The target is a glutaredoxin family protein from a Chloroflexota bacterium: MRVTLYTRVGCGLCEKADAILKRLREKGRFEIEYVDLDSDADADKRYWARIPVIAVDGEEVASAPLDEKQLAAILLR

The starting binder is a nanobody: DVQLQASGGGSVQAGGSLRLSCVASQNISTFEGMGWYRQVPGSQRERVALINPAYIDYAGSVEGRFTISRDNAKNSIYLQMNNLKPEDSAVYYCRAKDGDDYWGQGTQVTVSS

This is the structural model for those sequences.
């Protein structure tokens, strides 16, 4: 299972999302991929207004505001 | 189709203030978000500020000096720019996301030392 975080340097909420994902990875088995909106024009056009955005295997599952319990339910089965 | 009209640019000395306005051609209450970007010639547009229903975010270079706000009754967002520096000189653009992605025409801000 591949978990993607759409993010940008200097995004405080994105840093909080990353911390949640890293905590959940200690309990589950998934890889974290990062997409930087400053380096990806298509991701920027799609998500600029709503980062952080989290996808699983290419499908968006959450965006801000993020709830760790809701993410655990999605990512940990 | 959403049209965005930015205004409020001008010339000011360092340490001064300006307030930018961006008026949308339709109701903004359901927009996914709106924001301000700026561009100097030869560079890419950089994000300055974002406002959406969940949060407000600023570029680190303007945090504490700039304030974005939204007035749904006037279909507008604003950028209050305080303690302006020469490096803030740029063309400022407003941007809106409402399914599609929209850009306004720019307004020039020039800060002289």
């Amino acid at each position: 299972m591949r978990v993607t975080l759409y993010t940008r340097v200097g995004c405080g909420l994105c840093e909080k999302a990353d911390a949640i994902l890293k905590r959940l990875r200690e309990k589950g088995r998934f890889e974290i991929e990062y997409v930087d909106l400053d380096s990806d024009a298509d991701a920027d056009k799609r998500y600029w207004a709503r980062i952080p955005v989290i996808a699983v295997d290419g499908e968006e599952v959450a965006s801000a505001p993020l709830d760790e319990k809701q993410l655990a339910a999605i990512l940990l089965r | 189709d959403v049209q965005l009209q930015a205004s409020g640019g001008g010339s000011v000395q360092a340490g001064g203030s300006l307030r930018l306005s961006c008026v949308a051609s339709q109701n903004i209450s359901t927009f996914e978000g709106m924001g301000w970007y700026r561009q100097v010639p030869g560079s890419q547009r950089e994000r300055v500020a974002l406002i959406n229903p969940a949060y407000i975010d600023y570029a680190g270079s303007v945090e504490g000096r700039f304030t974005i706000s939204r007035d749904n009754a006037k279909n507008s967002i604003y950028l209050q720019m305080n303690n302006l520096k020469p490096e803030d000189s740029a063309v400022y653009y407003c941007r809106a996301k409402d399914g599609d992605d929209y850009w306004g025409q720019g307004t020039q801000v020039t800060v002289s030392s």

The site centres on the target's loop residues Trp48 and Ala49, with helical Asp44 and Lys45 nearby and further contacts at Arg8, Leu13, Ile51 and Ala64. The nanobody meets it mainly through its CDR2 and CDR3 loops. Numbering is sequential along each chain and follows no antibody scheme.

Every effect here is computed from a predicted structure of the complex, and none has been confirmed by experiment. Each trial mutates the best binder so far, the incumbent, and is compared with it.

Aspartate 57, in CDR2, only grazes the target's Gly10. What follows from reversing its charge, aspartate 57 to lysine?

Result: The mutation is predicted to weaken binding greatly, and no reliable pose emerges. A lysine may be repelled by the target's nearby Arg8. The starting design stays.

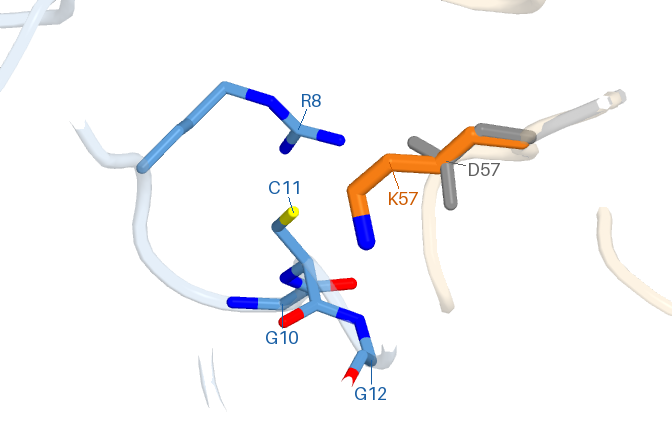
Aspartate 57 (gray) to lysine (orange), overlaid on the earlier pose, with target Arg8, Gly10, Cys11 and Gly12 in blue. Each close-up shows one of several predicted models, with close polar atoms joined by dashes; the text goes by what most predictions agree on, which may be fewer bonds.

In CDR3, Lys97 hydrogen-bonds to the backbone of target Lys45 and rests against Trp48 and Ala49. How does lysine 97 to leucine fare?

Result: Leucine is predicted to strengthen binding and is carried forward. It gives up the hydrogen bond, keeps target Trp48 and Ala49, and adds Arg50, while the binder's framework Tyr37 now meets Trp48. Nonpolar packing against this loop seems to be worth more than the bond.

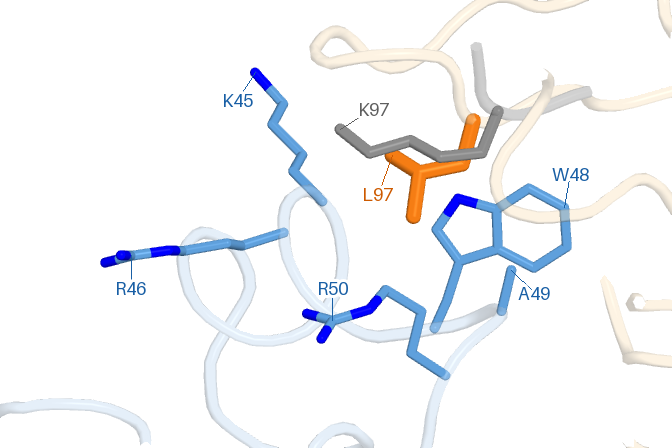
Lysine 97 to leucine, with target Lys45, Trp48, Ala49 and Arg50.

Met34 in CDR1 brushes target Trp48, and Leu50 in CDR2 lies against Trp48 and Ala49. What of methionine 34 to phenylalanine together with leucine 50 to valine?

Result: Predicted binding is essentially unchanged, and the incumbent stays. Both new side chains keep the old contacts, which suggests some latitude in size, although opposing effects could be cancelling.

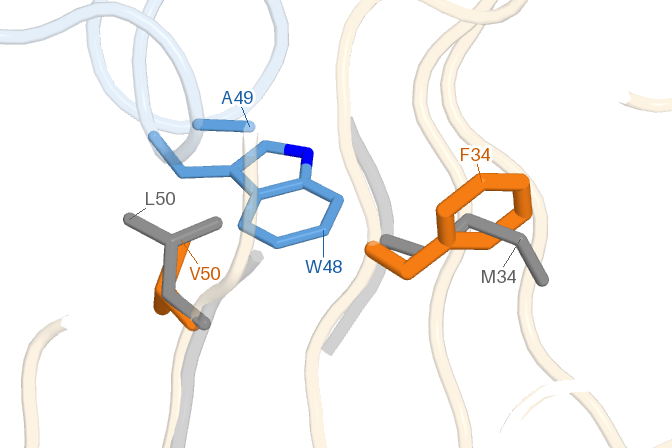
Leucine 50 to valine and methionine 34 to phenylalanine, with target Trp48 and Ala49.

Asp101 in CDR3 touches target Lys45 and hydrogen-bonds to Trp48. What does aspartate 101 to glutamine do?

Result: It is predicted to weaken binding sharply and is dropped. Glutamine still touches Lys45 but loses the bond to Trp48, and the binder's Glu32 stops packing against target Arg50. The longer, neutral side chain probably misplaces the oxygen that accepts the hydrogen bond.

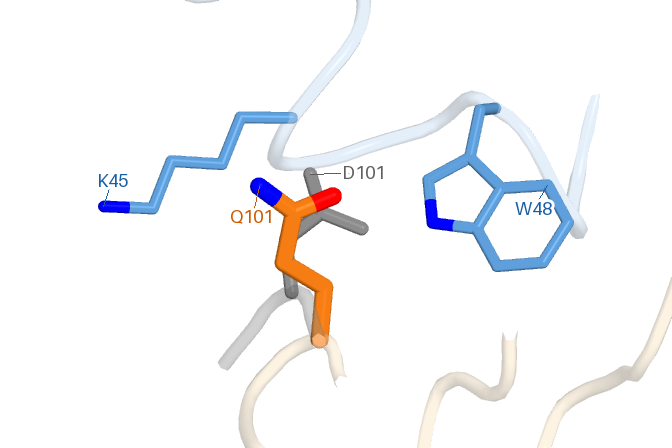
Aspartate 101 to glutamine, beside target Lys45 and Trp48.

Gly33 in CDR1 makes only glancing contact with target Trp48 and Ala49. What happens with glycine 33 to leucine?

Result: Binding is predicted to weaken greatly, with no dependable pose, so glycine stays. There may be no room for a large side chain here, or the loop may need glycine's backbone freedom.

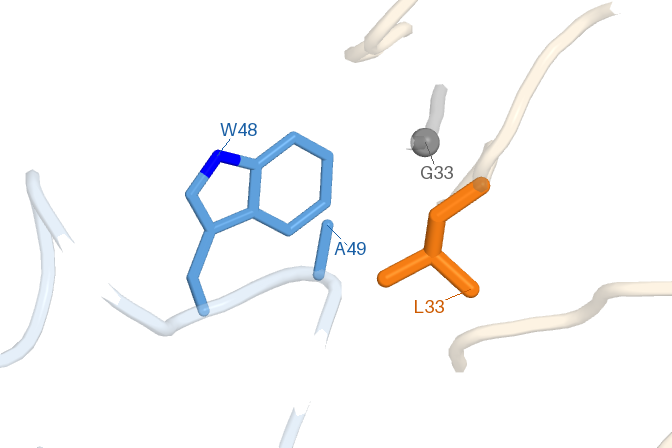
Glycine 33 to leucine, near target Trp48 and Ala49.

Asn52 in CDR2 hydrogen-bonds to the backbone of target Ala49, while the binder's Asp101 engages Lys45 and Trp48. What comes of asparagine 52 to isoleucine plus aspartate 101 to glutamate?

Result: The pair is predicted to weaken binding severely and is discarded. The binder cannot be placed with confidence. Isoleucine's side chain cannot hydrogen-bond and glutamate may overreach, but the trial does not separate the two.

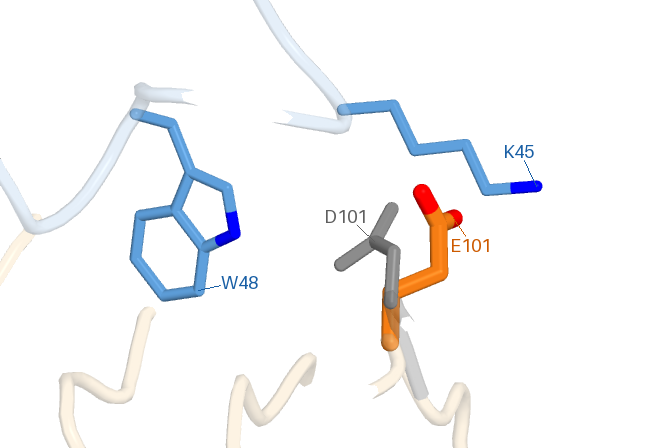
Aspartate 101 to glutamate, with target Lys45 and Trp48.

Glu32 in CDR1 lies against target Arg50 and forms a salt bridge with it, and Ala54 in CDR2 just reaches Ala64 and Pro65. How do glutamate 32 to aspartate and alanine 54 to leucine fare together?

Result: They are predicted to strengthen binding, and both enter the incumbent. Asp32 keeps contact with Arg50, without the salt bridge in this model, and Leu54 settles against Ala64 and Pro65. Covering that nonpolar patch is a plausible source of the gain, though neither mutation is tested alone.

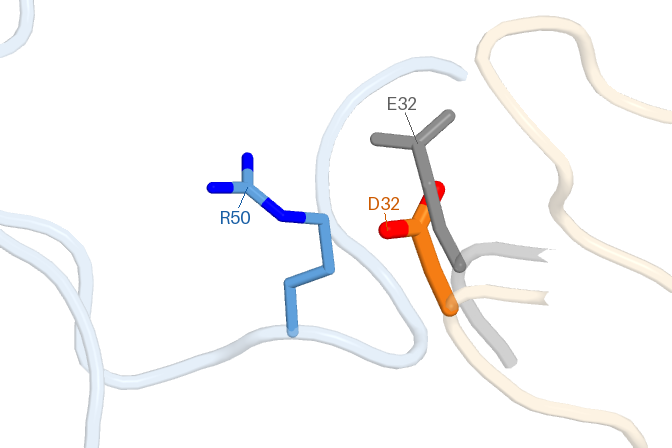
Glutamate 32 to aspartate, beside target Arg50.

The incumbent's Leu97 now lies along the target from Arg46 through Arg50. What about its isomer, leucine 97 to isoleucine?

Result: This small change is predicted to weaken binding greatly, leaving no trustworthy pose. Isoleucine branches closer to the backbone, which may crowd the target loop or distort CDR3. Leucine stays.

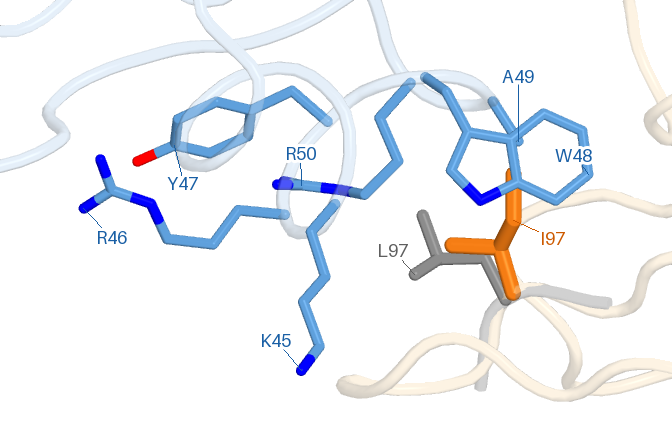
Leucine 97 to isoleucine, overlaid on the earlier pose, with target Lys45 through Arg50.

The binder's Gly33 skims target Trp48 and Ala49, and its Leu50 presses on both. What results from glycine 33 to leucine with leucine 50 to isoleucine?

Result: The combination is predicted to weaken binding heavily, yields no reliable pose and is not kept. Leu33 did the same alone and could account for the whole loss, so little can be inferred about Ile50.

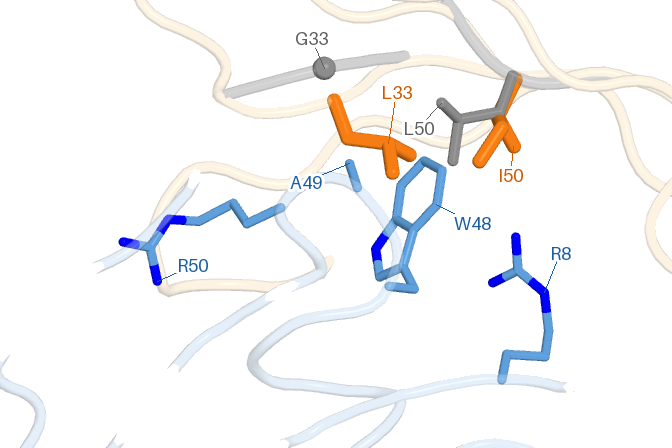
Leucine 50 to isoleucine and glycine 33 to leucine, overlaid on the earlier pose, with target Arg8, Trp48, Ala49 and Arg50.

Tyr55 in CDR2 contacts target Leu13 and hydrogen-bonds to the Ile51 backbone, while Leu97 spans target Arg46 through Arg50. What do tyrosine 55 to phenylalanine and leucine 97 to alanine do?

Result: Together they are predicted to weaken binding greatly, and the incumbent stands. Phe55 keeps Leu13 but lacks the hydroxyl for the bond, and Ala97 reaches only Trp48. The binder's Tyr37 also loses Trp48, and its Leu50 loses Ala49. Either the missing bond or the thinner packing could be responsible, or both.

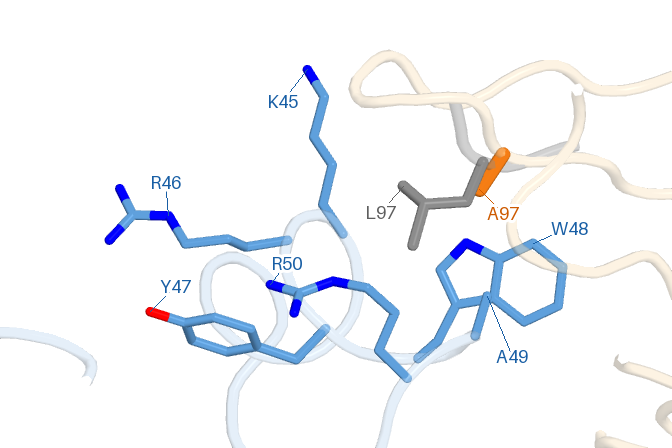
Leucine 97 to alanine, with target Lys45 through Arg50.

With Leu97 along that same stretch, and Asp32 and Leu54 now in the binder, what is the effect of leucine 97 to lysine?

Result: The reversion is predicted to weaken binding by a wide margin and is rejected. Lysine regains its bond to the target's Lys45 backbone but packs against only Trp48 and Ala49, and binder Tyr37 leaves Trp48. Broad packing again appears to outweigh that bond.

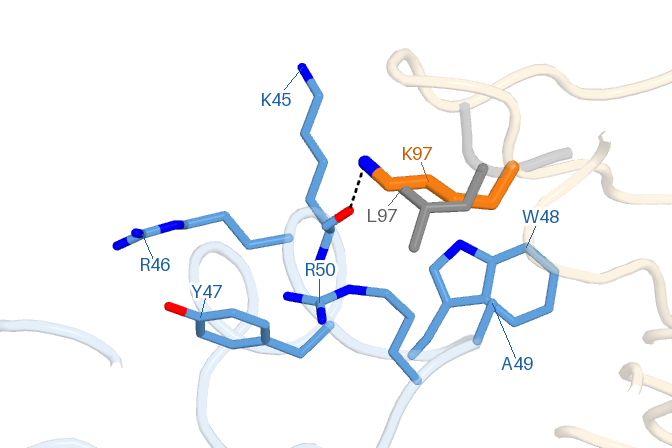
Leucine 97 to lysine, alongside target Lys45 through Arg50.

Arg95 in CDR3 forms a salt bridge with target Asp44 and leans on Trp48. How does arginine 95 to methionine turn out?

Result: Methionine is predicted to weaken binding drastically, with no secure placement of the binder, so arginine stays. Methionine is long and flexible but uncharged, making the lost pairing with Asp44 a likely cause.

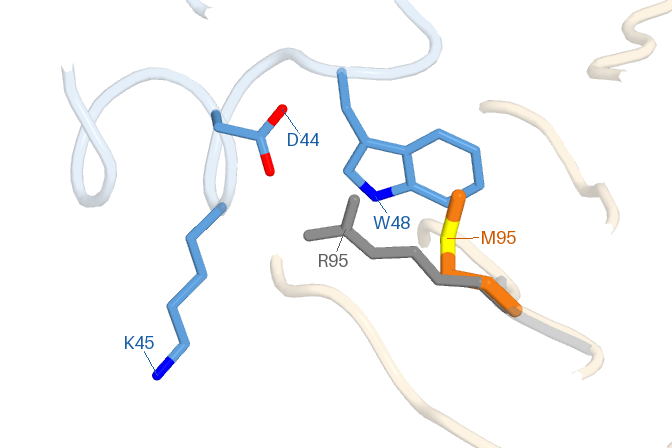
Arginine 95 to methionine, overlaid on the earlier pose, with target Asp44, Lys45 and Trp48.

The binder's Tyr55 touches target Leu13 and bonds to the Ile51 backbone. What does a larger ring bring, tyrosine 55 to tryptophan?

Result: Binding is predicted to stay about level, and tyrosine is retained. Tryptophan keeps both interactions and adds target Ala49. Elsewhere, framework Arg47 gains a salt bridge to target Asp38, while binder Tyr37 loses Trp48 and Leu50 loses Ala49. These gains and losses may offset each other.

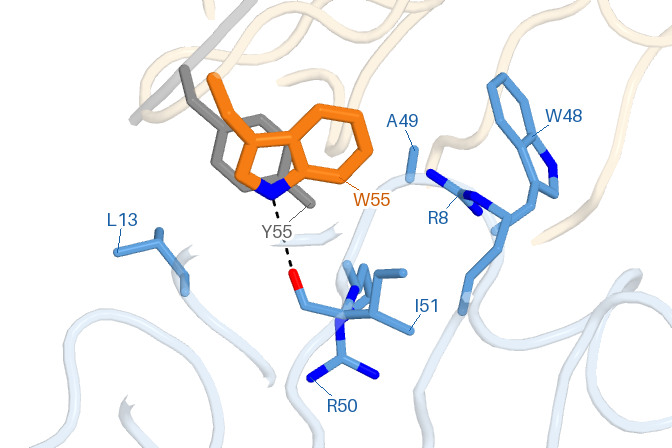
Tyrosine 55 to tryptophan, with target Leu13, Ala49 and Ile51.

The binder's Asp32 rests against target Arg50, and its Asp101 touches Lys45 and bonds to Trp48. What follows from aspartate 32 to lysine with aspartate 101 to serine?

Result: The pair is predicted to weaken binding and is set aside. Both positions keep their contacts, including the hydrogen bond, so contacts do not explain the loss. Removing two negative charges and adding a positive one near Arg50 and Lys45 may be unfavorable, but each mutation's share is unknown.

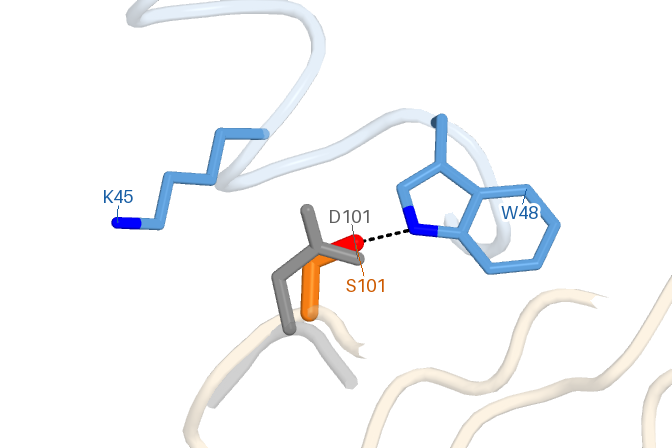
Aspartate 101 to serine, beside target Lys45 and Trp48.

Arg95 of the binder pairs with target Asp44 and lies against Trp48. How does an aromatic side chain fare there, arginine 95 to tyrosine?

Result: Tyrosine is predicted to weaken binding greatly and gives no convincing pose, so the incumbent holds. Like methionine, it offers packing surface without positive charge, which supports the inference that the salt bridge matters.

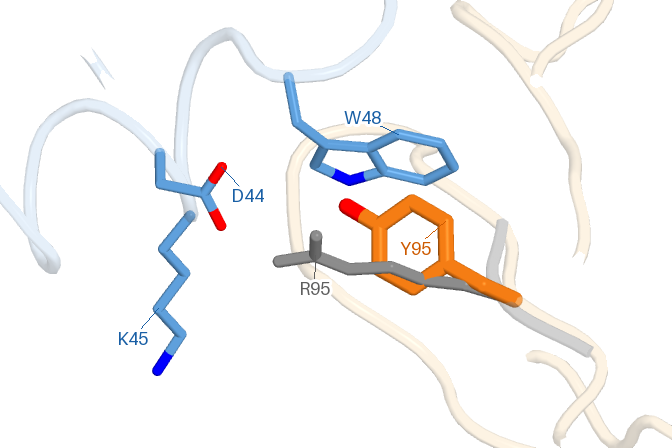
Arginine 95 to tyrosine, overlaid on the earlier pose, with target Asp44, Lys45 and Trp48.

Leu50 in CDR2 sits against target Trp48 and Ala49. What does leucine 50 to isoleucine do by itself?

Result: It is predicted to strengthen binding, and this variant becomes the incumbent. Isoleucine touches the same residues, so the contacts offer no explanation, though its branching may fit them more closely. The earlier loss in combination with Leu33 most likely came from position 33.

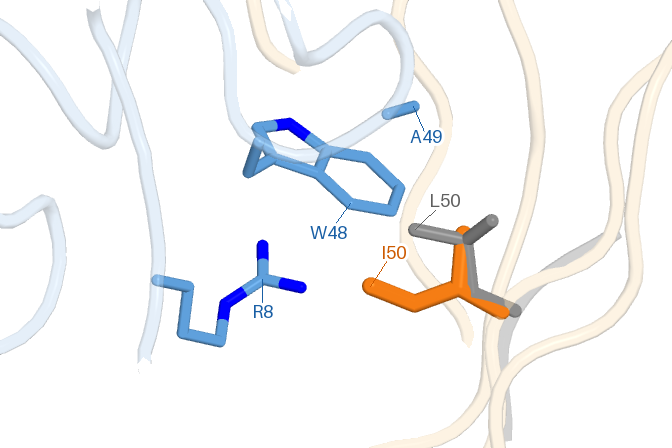
Leucine 50 to isoleucine, with target Arg8, Trp48 and Ala49.

The binder's Leu97 still runs along target Arg46 through Arg50. What comes of leucine 97 to phenylalanine?

Result: The ring is predicted to weaken binding sharply and is not adopted. It contacts only target Trp48 and Ala49. In the binder, Asp32 loses the salt bridge to Arg50 that it makes in the current incumbent, Tyr37 loses Trp48, and Ile50 loses Ala49, although Arg47 gains a salt bridge to target Asp38. The bulkier side chain probably shifts the binder on the loop.

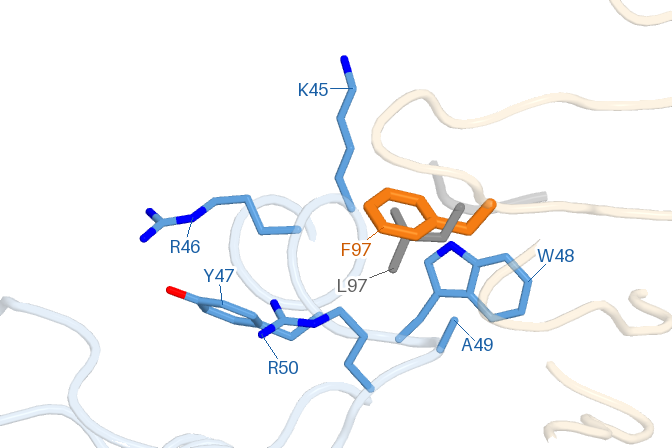
Leucine 97 to phenylalanine, with target Lys45 through Arg50.

The best design overall carries glutamate 32 to aspartate, leucine 50 to isoleucine, alanine 54 to leucine and lysine 97 to leucine. Together these are predicted to strengthen binding greatly over the start, and the interface is modelled with confidence.

Its sequence is: DVQLQASGGGSVQAGGSLRLSCVASQNISTFDGMGWYRQVPGSQRERVAIINPLYIDYAGSVEGRFTISRDNAKNSIYLQMNNLKPEDSAVYYCRALDGDDYWGQGTQVTVSS

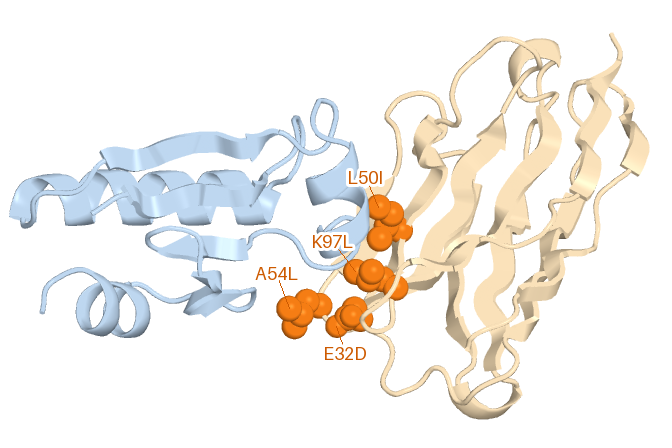
The final complex, with the target pale blue, the binder pale orange and the side chains that differ from the start as orange spheres.

What, then, does this target want from a binder? The predictions favor closely fitted nonpolar side chains around its Trp48 and Ala49. Leucine at binder position 97 outperforms lysine, isoleucine, alanine and phenylalanine, whereas position 50 prefers isoleucine to leucine, so shape matters along with hydrophobicity. Framework Tyr37 adds to the cover of Trp48. Leu54 against target Ala64 and Pro65 is favored too, though only tested jointly with Asp32.

Around that core, the predictions favor complementary charges: binder Arg95 with target Asp44, Asp57 with target Arg8, and Asp32 with target Arg50, all salt bridges in the final model. They also favor keeping the hydrogen bonds from Asp101 to target Trp48, from Asn52 to the Ala49 backbone, and from an aromatic donor at 55, tyrosine or tryptophan, to the Ile51 backbone. The evidence for needing the last two bonds comes only from paired mutations.

The changes to avoid, by the same predictions, are a bulky residue in place of Gly33, a positive charge at 57, an uncharged residue at 95, a longer side chain such as glutamine at 101, and any of the tested replacements for leucine at 97.